Designing a small helical binder for a uracil-DNA glycosylase-like protein

The surface covered by the binder was a largely nonpolar stretch of strands, helices and loops, edged with lysines, on a uracil-DNA glycosylase-like protein from Radiomyces spectabilis. The binder had 70 residues and three helices, the second making most of the contacts.

Target sequence: MSNYFIPDLVRYDCPVLFVGINPSDKAPFRTKNHFFGGRGNCFWTCFSNSDRYLNRQKGLLREQYDATADKTVFDRYNVGFVNLVPRPTTTSKQLEADEIAEGVRHTTNKIKRFRPKVVCCVGKIVFQHLFNQNPAIGPQDVVLPWDNGAGASKVFVMPSTSKLGATYSLEFKQQ

Starting binder: MSDELLEAIWEVLDSVDWSKYDDDDPTEEEASAIFVAPLMVLILAARSDDDDDDDEYYEDLRRLRRLFQR

Modelled complex:
Amino acid sequence: MSNYFIPDLVRYDCPVLFVGINPSDKAPFRTKNHFFGGRGNCFWTCFSNSDRYLNRQKGLLREQYDATADKTVFDRYNVGFVNLVPRPTTTSKQLEADEIAEGVRHTTNKIKRFRPKVVCCVGKIVFQHLFNQNPAIGPQDVVLPWDNGAGASKVFVMPSTSKLGATYSLEFKQQ
Amino acid sequence: MSDELLEAIWEVLDSVDWSKYDDDDPTEEEASAIFVAPLMVLILAARSDDDDDDDEYYEDLRRLRRLFQR
Repeated sequence: MSNYFIPDLVRYDCPVLFVGINPSDKAPFRTKNHFFGGRGNCFWTCFSNSDRYLNRQKGLLREQYDATADKTVFDRYNVGFVNLVPRPTTTSKQLEADEIAEGVRHTTNKIKRFRPKVVCCVGKIVFQHLFNQNPAIGPQDVVLPWDNGAGASKVFVMPSTSKLGATYSLEFKQQ
Repeated sequence: MSDELLEAIWEVLDSVDWSKYDDDDPTEEEASAIFVAPLMVLILAARSDDDDDDDEYYEDLRRLRRLFQR
């Protein structure tokens, strides 16, 4: 059981902050220290392929990224990345209530401090922990007001991108 | 990125019927389509720093609407 740590990629006023649930302890060695680097995670494939839906002639993001590009994408496009809980596990079911509660507190405080315009929860389970509600996919009515009083983050919910997220969906359905 | 641009994006997103994407097992294609929403925010934020691109985002908003509607 390796216990490794993926440092946050955050800065003030990012247009988008992606929030994952936690790192995978099944990530290949090359991607294990990178966001959404777990085996079978389709985040970067989906991120890279989104331009085809914008009539490919318009995309500033016409490159094929994998998880090793998380810092480059952060630097180039000012997109933030955090995990709700920093501890790697095989499934999110292995996360304990205390570490989830601590992760919610820390993540909420980061959002309020760093003021992302949009918080994008990668997986309904991230939103469920942050807001104690079951969301639909898409834009949400709730917002996260910032510490400075100048506004609030919009919230968007995406499906899980883990291919062990077939594991997430299966576990969610069976529970 | 201006609050006006973000609100314009959000108005488009709010107009979308997201229920077809609320399956427990989305395909990679469905997930990639949903990714267009945060990607649009990133693209338009990057373009708003460049005065030459200000006029083009209205077309991108129209495309965002069409992607998720008929």

Every structure and every effect on binding here was computed by a prediction model, and none was measured. Each candidate was built from the best design so far, the working design, and compared with it. All edits were in the binder.

The first candidate carried A33G+F35H+L39A, all in the second helix. Ala33 had grazed the target's Tyr53, Phe35 had sat among its Phe18, Phe43, Cys46, Phe47, Met158 and Thr161, and Leu39 had touched its Ser50 and Leu61. On this prediction, the edits would make binding weaker. His35 kept only Cys46, Gly33 and Ala39 held no steady contact, and the binder shifted position. Lost nonpolar packing was a likely cause, though no single edit could be blamed.

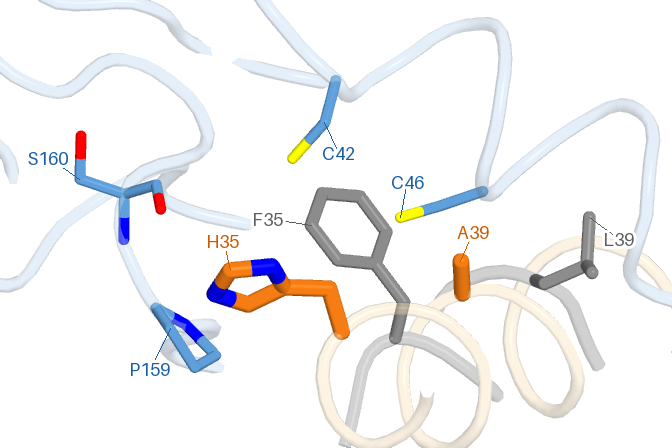
F35H and L39A near the target's Cys42, Cys46 and Pro159, with the old binder laid onto the new pose, old side chains gray, new ones orange and target residues blue. These views use one predicted model apiece and draw its polar contacts as dashes; some don't hold up in repeat predictions, and the text doesn't count them.

W10L changed a first-helix tryptophan that lay against the target's Val118, Pro139, Lys154 and Phe156. Due to this edit, the predicted interaction was undermined. Leu10 reached only Lys154, suggesting that leucine was too small to replace the broad indole ring.

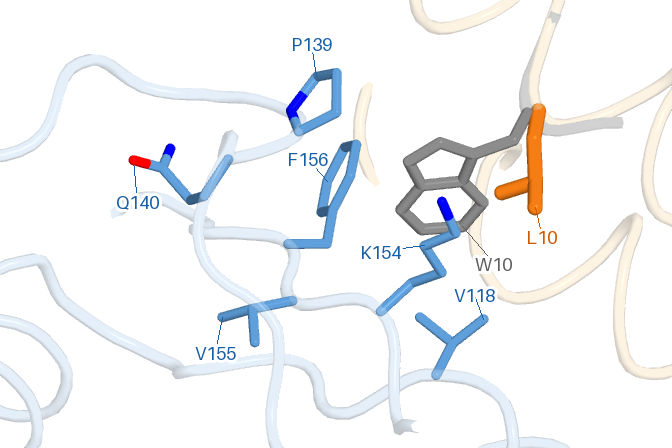
W10L with the target's Val118, Pro139, Lys154 and Phe156.

L13Q altered a nearby leucine that rested on the target's Pro139 and Phe156. Assuming the binder acquired this edit, the complex was expected to be much less stable. Gln13 touched the same residues, so the contacts alone did not explain the result. Plausibly, a polar amide fitted poorly against these nonpolar rings.

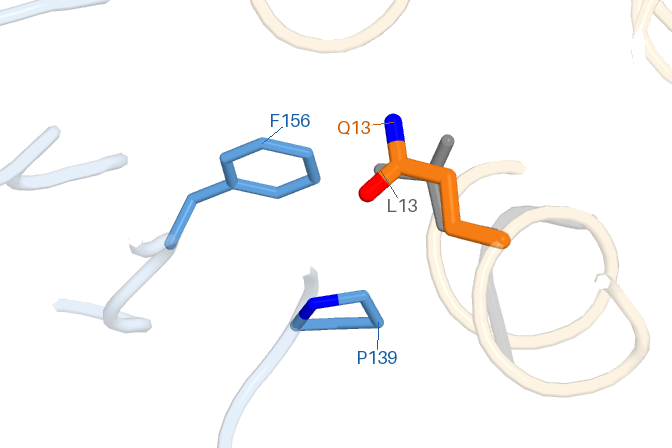
L13Q beside the target's Pro139 and Phe156.

P38L+V41K+L42M returned to the second helix. Pro38 had met the target's Phe18 and Cys120, Val41 its Pro15, Val16 and Val118, and Leu42 its Pro15, Val16, Phe47 and Val79. The computed consequence for complex formation was a large loss. Leu38 and Lys41 had no steady partners, Met42 kept only Val16, and the binder moved. A charge on this hydrophobic surface may have been costly, as may the altered shapes, but these effects were not separated.

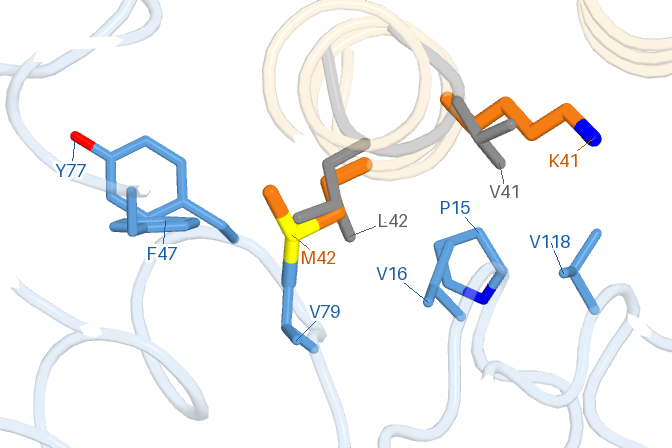
V41K and L42M with the target's Pro15, Val16, Phe47, Val79 and Val118.

M40I replaced a second-helix methionine that touched the target's Leu54. The change seemed to do nothing to predicted binding. Ile40 made no lasting contact, which suggested that the methionine's contribution had been dispensable.

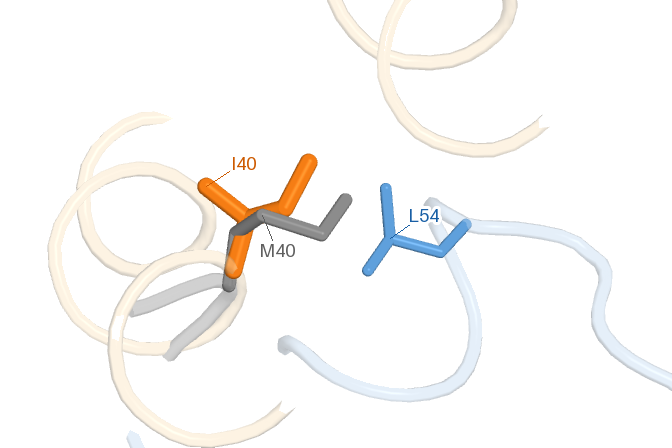
M40I near the target's Leu54.

R63K exchanged a third-helix arginine that only brushed the target's Leu54 and Asn55. On this prediction, binding would be about the same. Lys63 kept the charge but found no steady partner, and so light a contact had probably offered little to lose.

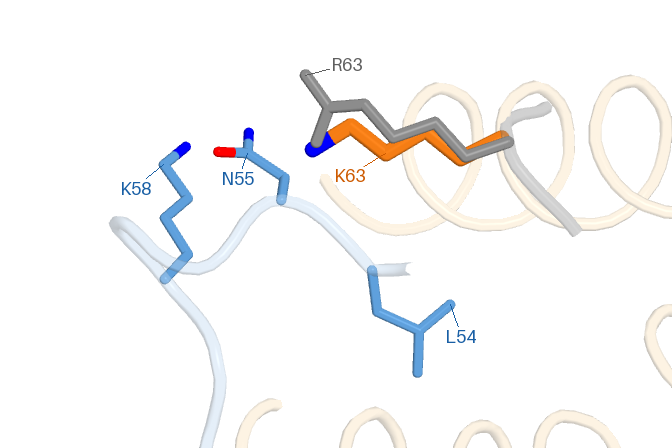
R63K near the target's Leu54, Asn55 and Lys58.

L42I swapped the leucine lying against the target's Pro15, Val16, Phe47 and Val79 for its isomer. Due to this edit, the modelled interaction was reinforced, and the candidate became the working design, the first to replace the starting binder. Ile42 gave up Pro15 and reached Phe18 while keeping the other partners. Since size and polarity hardly changed, the likely explanation was shape: isoleucine branches closer to the backbone, which may have suited this hollow better.

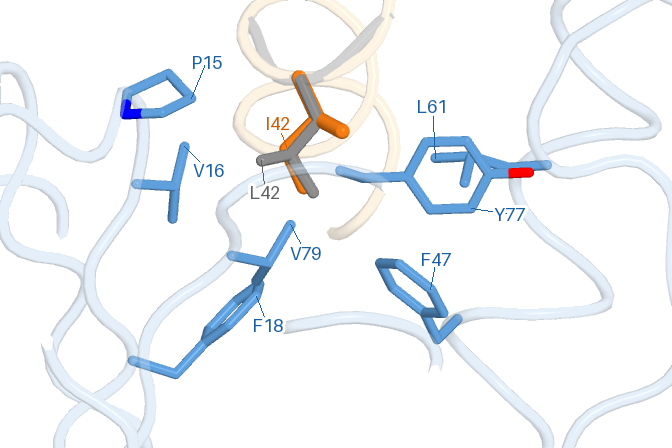
L42I among the target's Pro15, Val16, Phe18, Phe47 and Val79.

I42W then placed tryptophan where isoleucine had touched the target's Val16, Phe18, Phe47 and Val79. With this edit, the complex was expected to be far less stable. Trp42 kept Val79 but otherwise lay against Leu60, Leu61 and Tyr77, forming a hydrogen bond to the Tyr77 backbone. The ring was probably too bulky for the original hollow, and its new contacts apparently could not make up for leaving it.

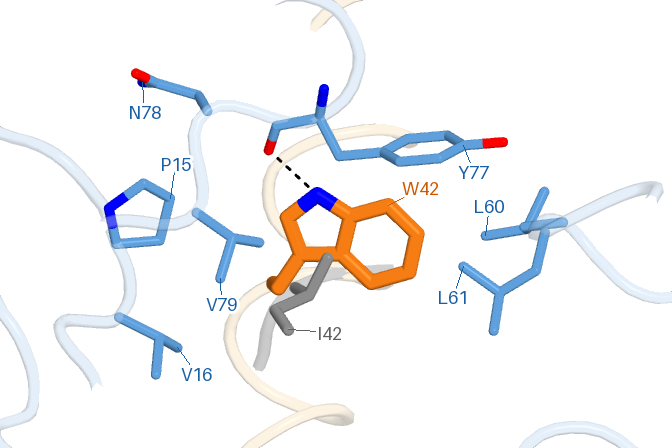
I42W with the target's Val16, Leu60, Leu61, Tyr77 and Val79.

A46I enlarged a second-helix alanine that had only a glancing contact with the target's Leu60. The computed consequence for complex formation was no real difference, so the edit was not kept. Ile46 reached Tyr77, but packing at this seemingly peripheral spot appeared to add little.

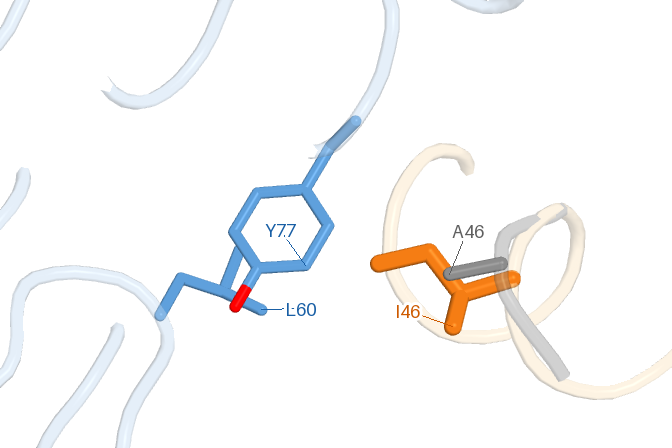
A46I near the target's Leu60 and Tyr77.

R47K changed a second-helix arginine that sat close to another positive charge, the target's Arg56. The edit seemed neither to help nor to hurt predicted binding. Lys47 stayed near Arg56, so any repulsion presumably remained.

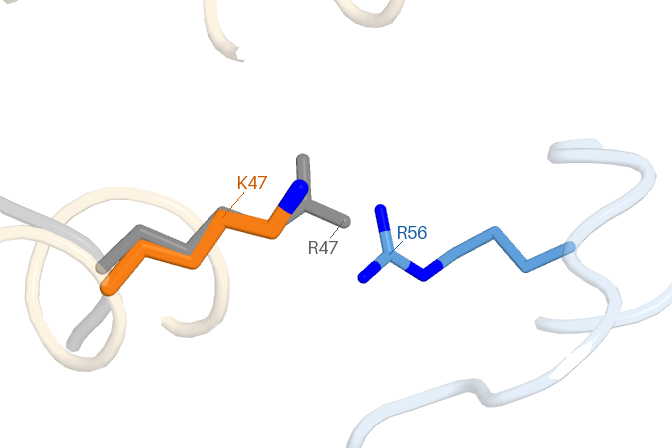
R47K beside the target's Arg56.

D23K reversed the charge of a residue in the loop between the first two helices, where aspartate had no steady target contact. On this prediction, binding would be essentially no different. Lys23 also lacked a partner, which probably explained the tolerance.

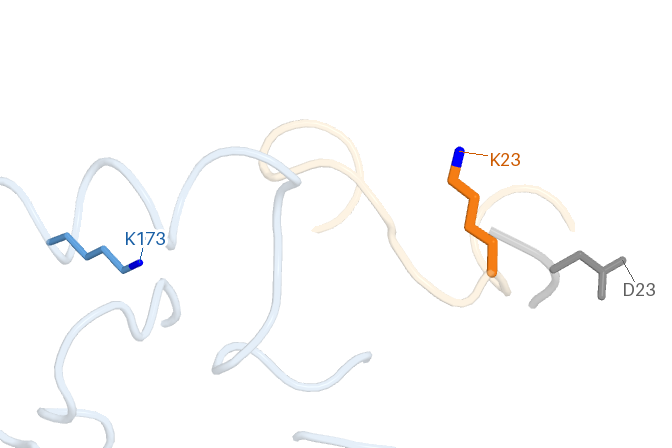
D23K with the target's Lys173.

E29M+A31L+V36A altered the early part of the second helix. In the working design, Glu29 had grazed the target's Tyr53 and Ala31 its Cys46, while Val36 had rested on its Ser50, Tyr53 and Leu54. Due to these edits, the predicted interaction was strengthened, and this became the working design, with Ile42 retained. Met29 had no steady contact, Leu31 settled against Cys46 and Pro159, and Ala36 touched Leu54 and made a backbone hydrogen bond to Ser50. Leucine may have filled spare room, and alanine may have let the helix sit closer, but this candidate could not apportion the credit.

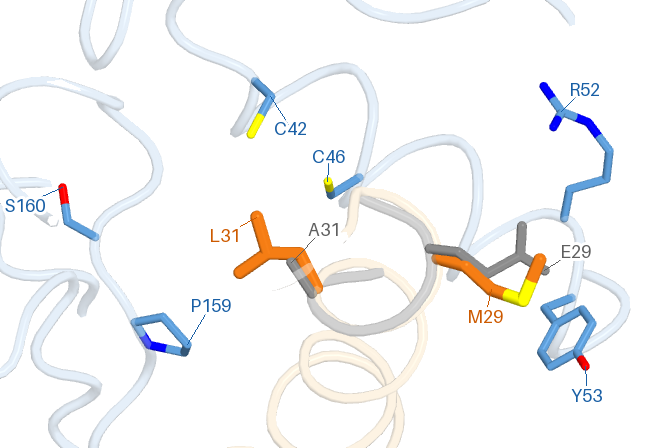
E29M and A31L with the target's Cys46, Tyr53 and Pro159.

M29E restored glutamate in place of the methionine, which had no lasting partner. Assuming the binder acquired this edit, the complex was expected to be about as stable as before, and Met29 stayed. Glu29 lay against the target's Tyr53 without evident benefit. This reversal implied that the preceding gain came from A31L, V36A or both.

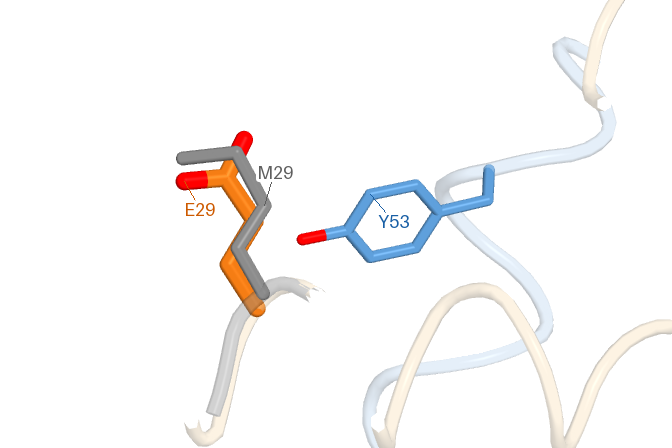
M29E beside the target's Tyr53.

R63Q removed the charge from the third-helix arginine, which by now rested on the target's Leu54. The computed consequence for complex formation was little or no difference. Gln63 only skimmed Leu54. Together with R63K, this suggested that the position needed neither arginine nor a positive charge.

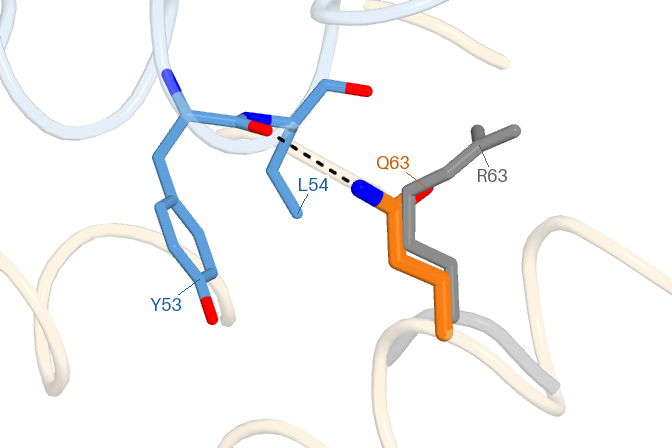
R63Q near the target's Tyr53 and Leu54.

L13R+L39F+R70M spanned the binder. Leu13 had touched the target's Pro139 and Phe156, Leu39 its Phe47, Ser50, Asp51 and Leu54, and the terminal Arg70 nothing steadily. The combination seemed to hurt predicted binding greatly. Arg13 lost Phe156, Phe39 kept the leucine's partners and added Leu60 and Leu61, and Met70 remained free. Given L13Q, a charged side chain at position 13 was the natural suspect, although crowding by Phe39 could not be excluded.

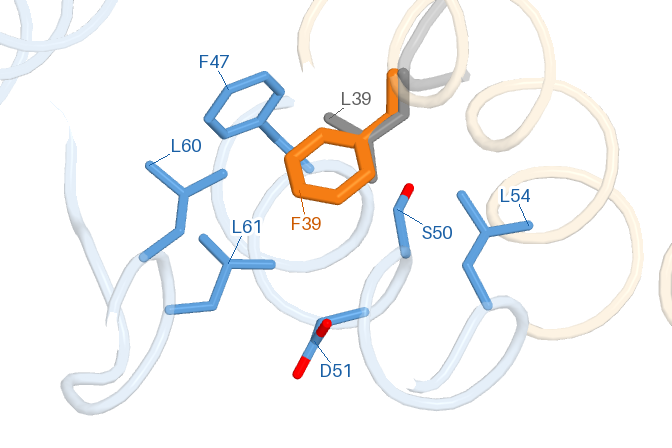
L39F among the target's Phe47, Ser50, Asp51, Leu54, Leu60 and Leu61.

The best design overall therefore carried E29M+A31L+V36A+L42I. It was predicted to bind far better than the starting binder, and its interface was modelled with confidence.

Final binder: MSDELLEAIWEVLDSVDWSKYDDDDPTEMELSAIFAAPLMVIILAARSDDDDDDDEYYEDLRRLRRLFQR

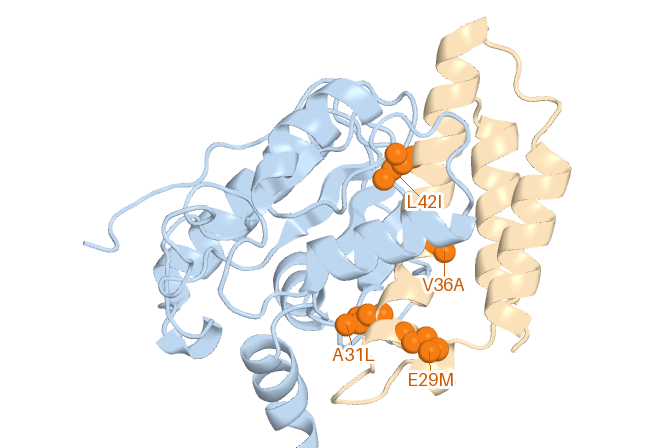
The whole final complex, with the target pale blue, the binder pale orange and the side chains that differ from the start as orange spheres.

For this target, the predictions favored well-fitted nonpolar side chains. On the first helix they called for a broad aromatic at position 10 and a hydrophobic residue such as leucine at 13, both covering the target's Pro139 and Phe156. On the second they preferred isoleucine at 42, against the target's Val16, Phe18 and Val79, and leucine at 31 paired with alanine at 36. The binder's Phe35, Pro38, Leu39 and Val41 also looked worth keeping, though they were changed only in groups. Salt bridges from the binder's Asp3, Glu7, Asp22 and Asp25 to target lysines bordered the final interface but went untested.

Binder positions 23, 29, 40, 46, 47 and 63 tolerated the substitutions tried. The predictions argued against shrinking Trp10, putting a polar or charged residue at 13, or placing a bulky ring at 42, and they showed that an extra contact did not by itself improve a design.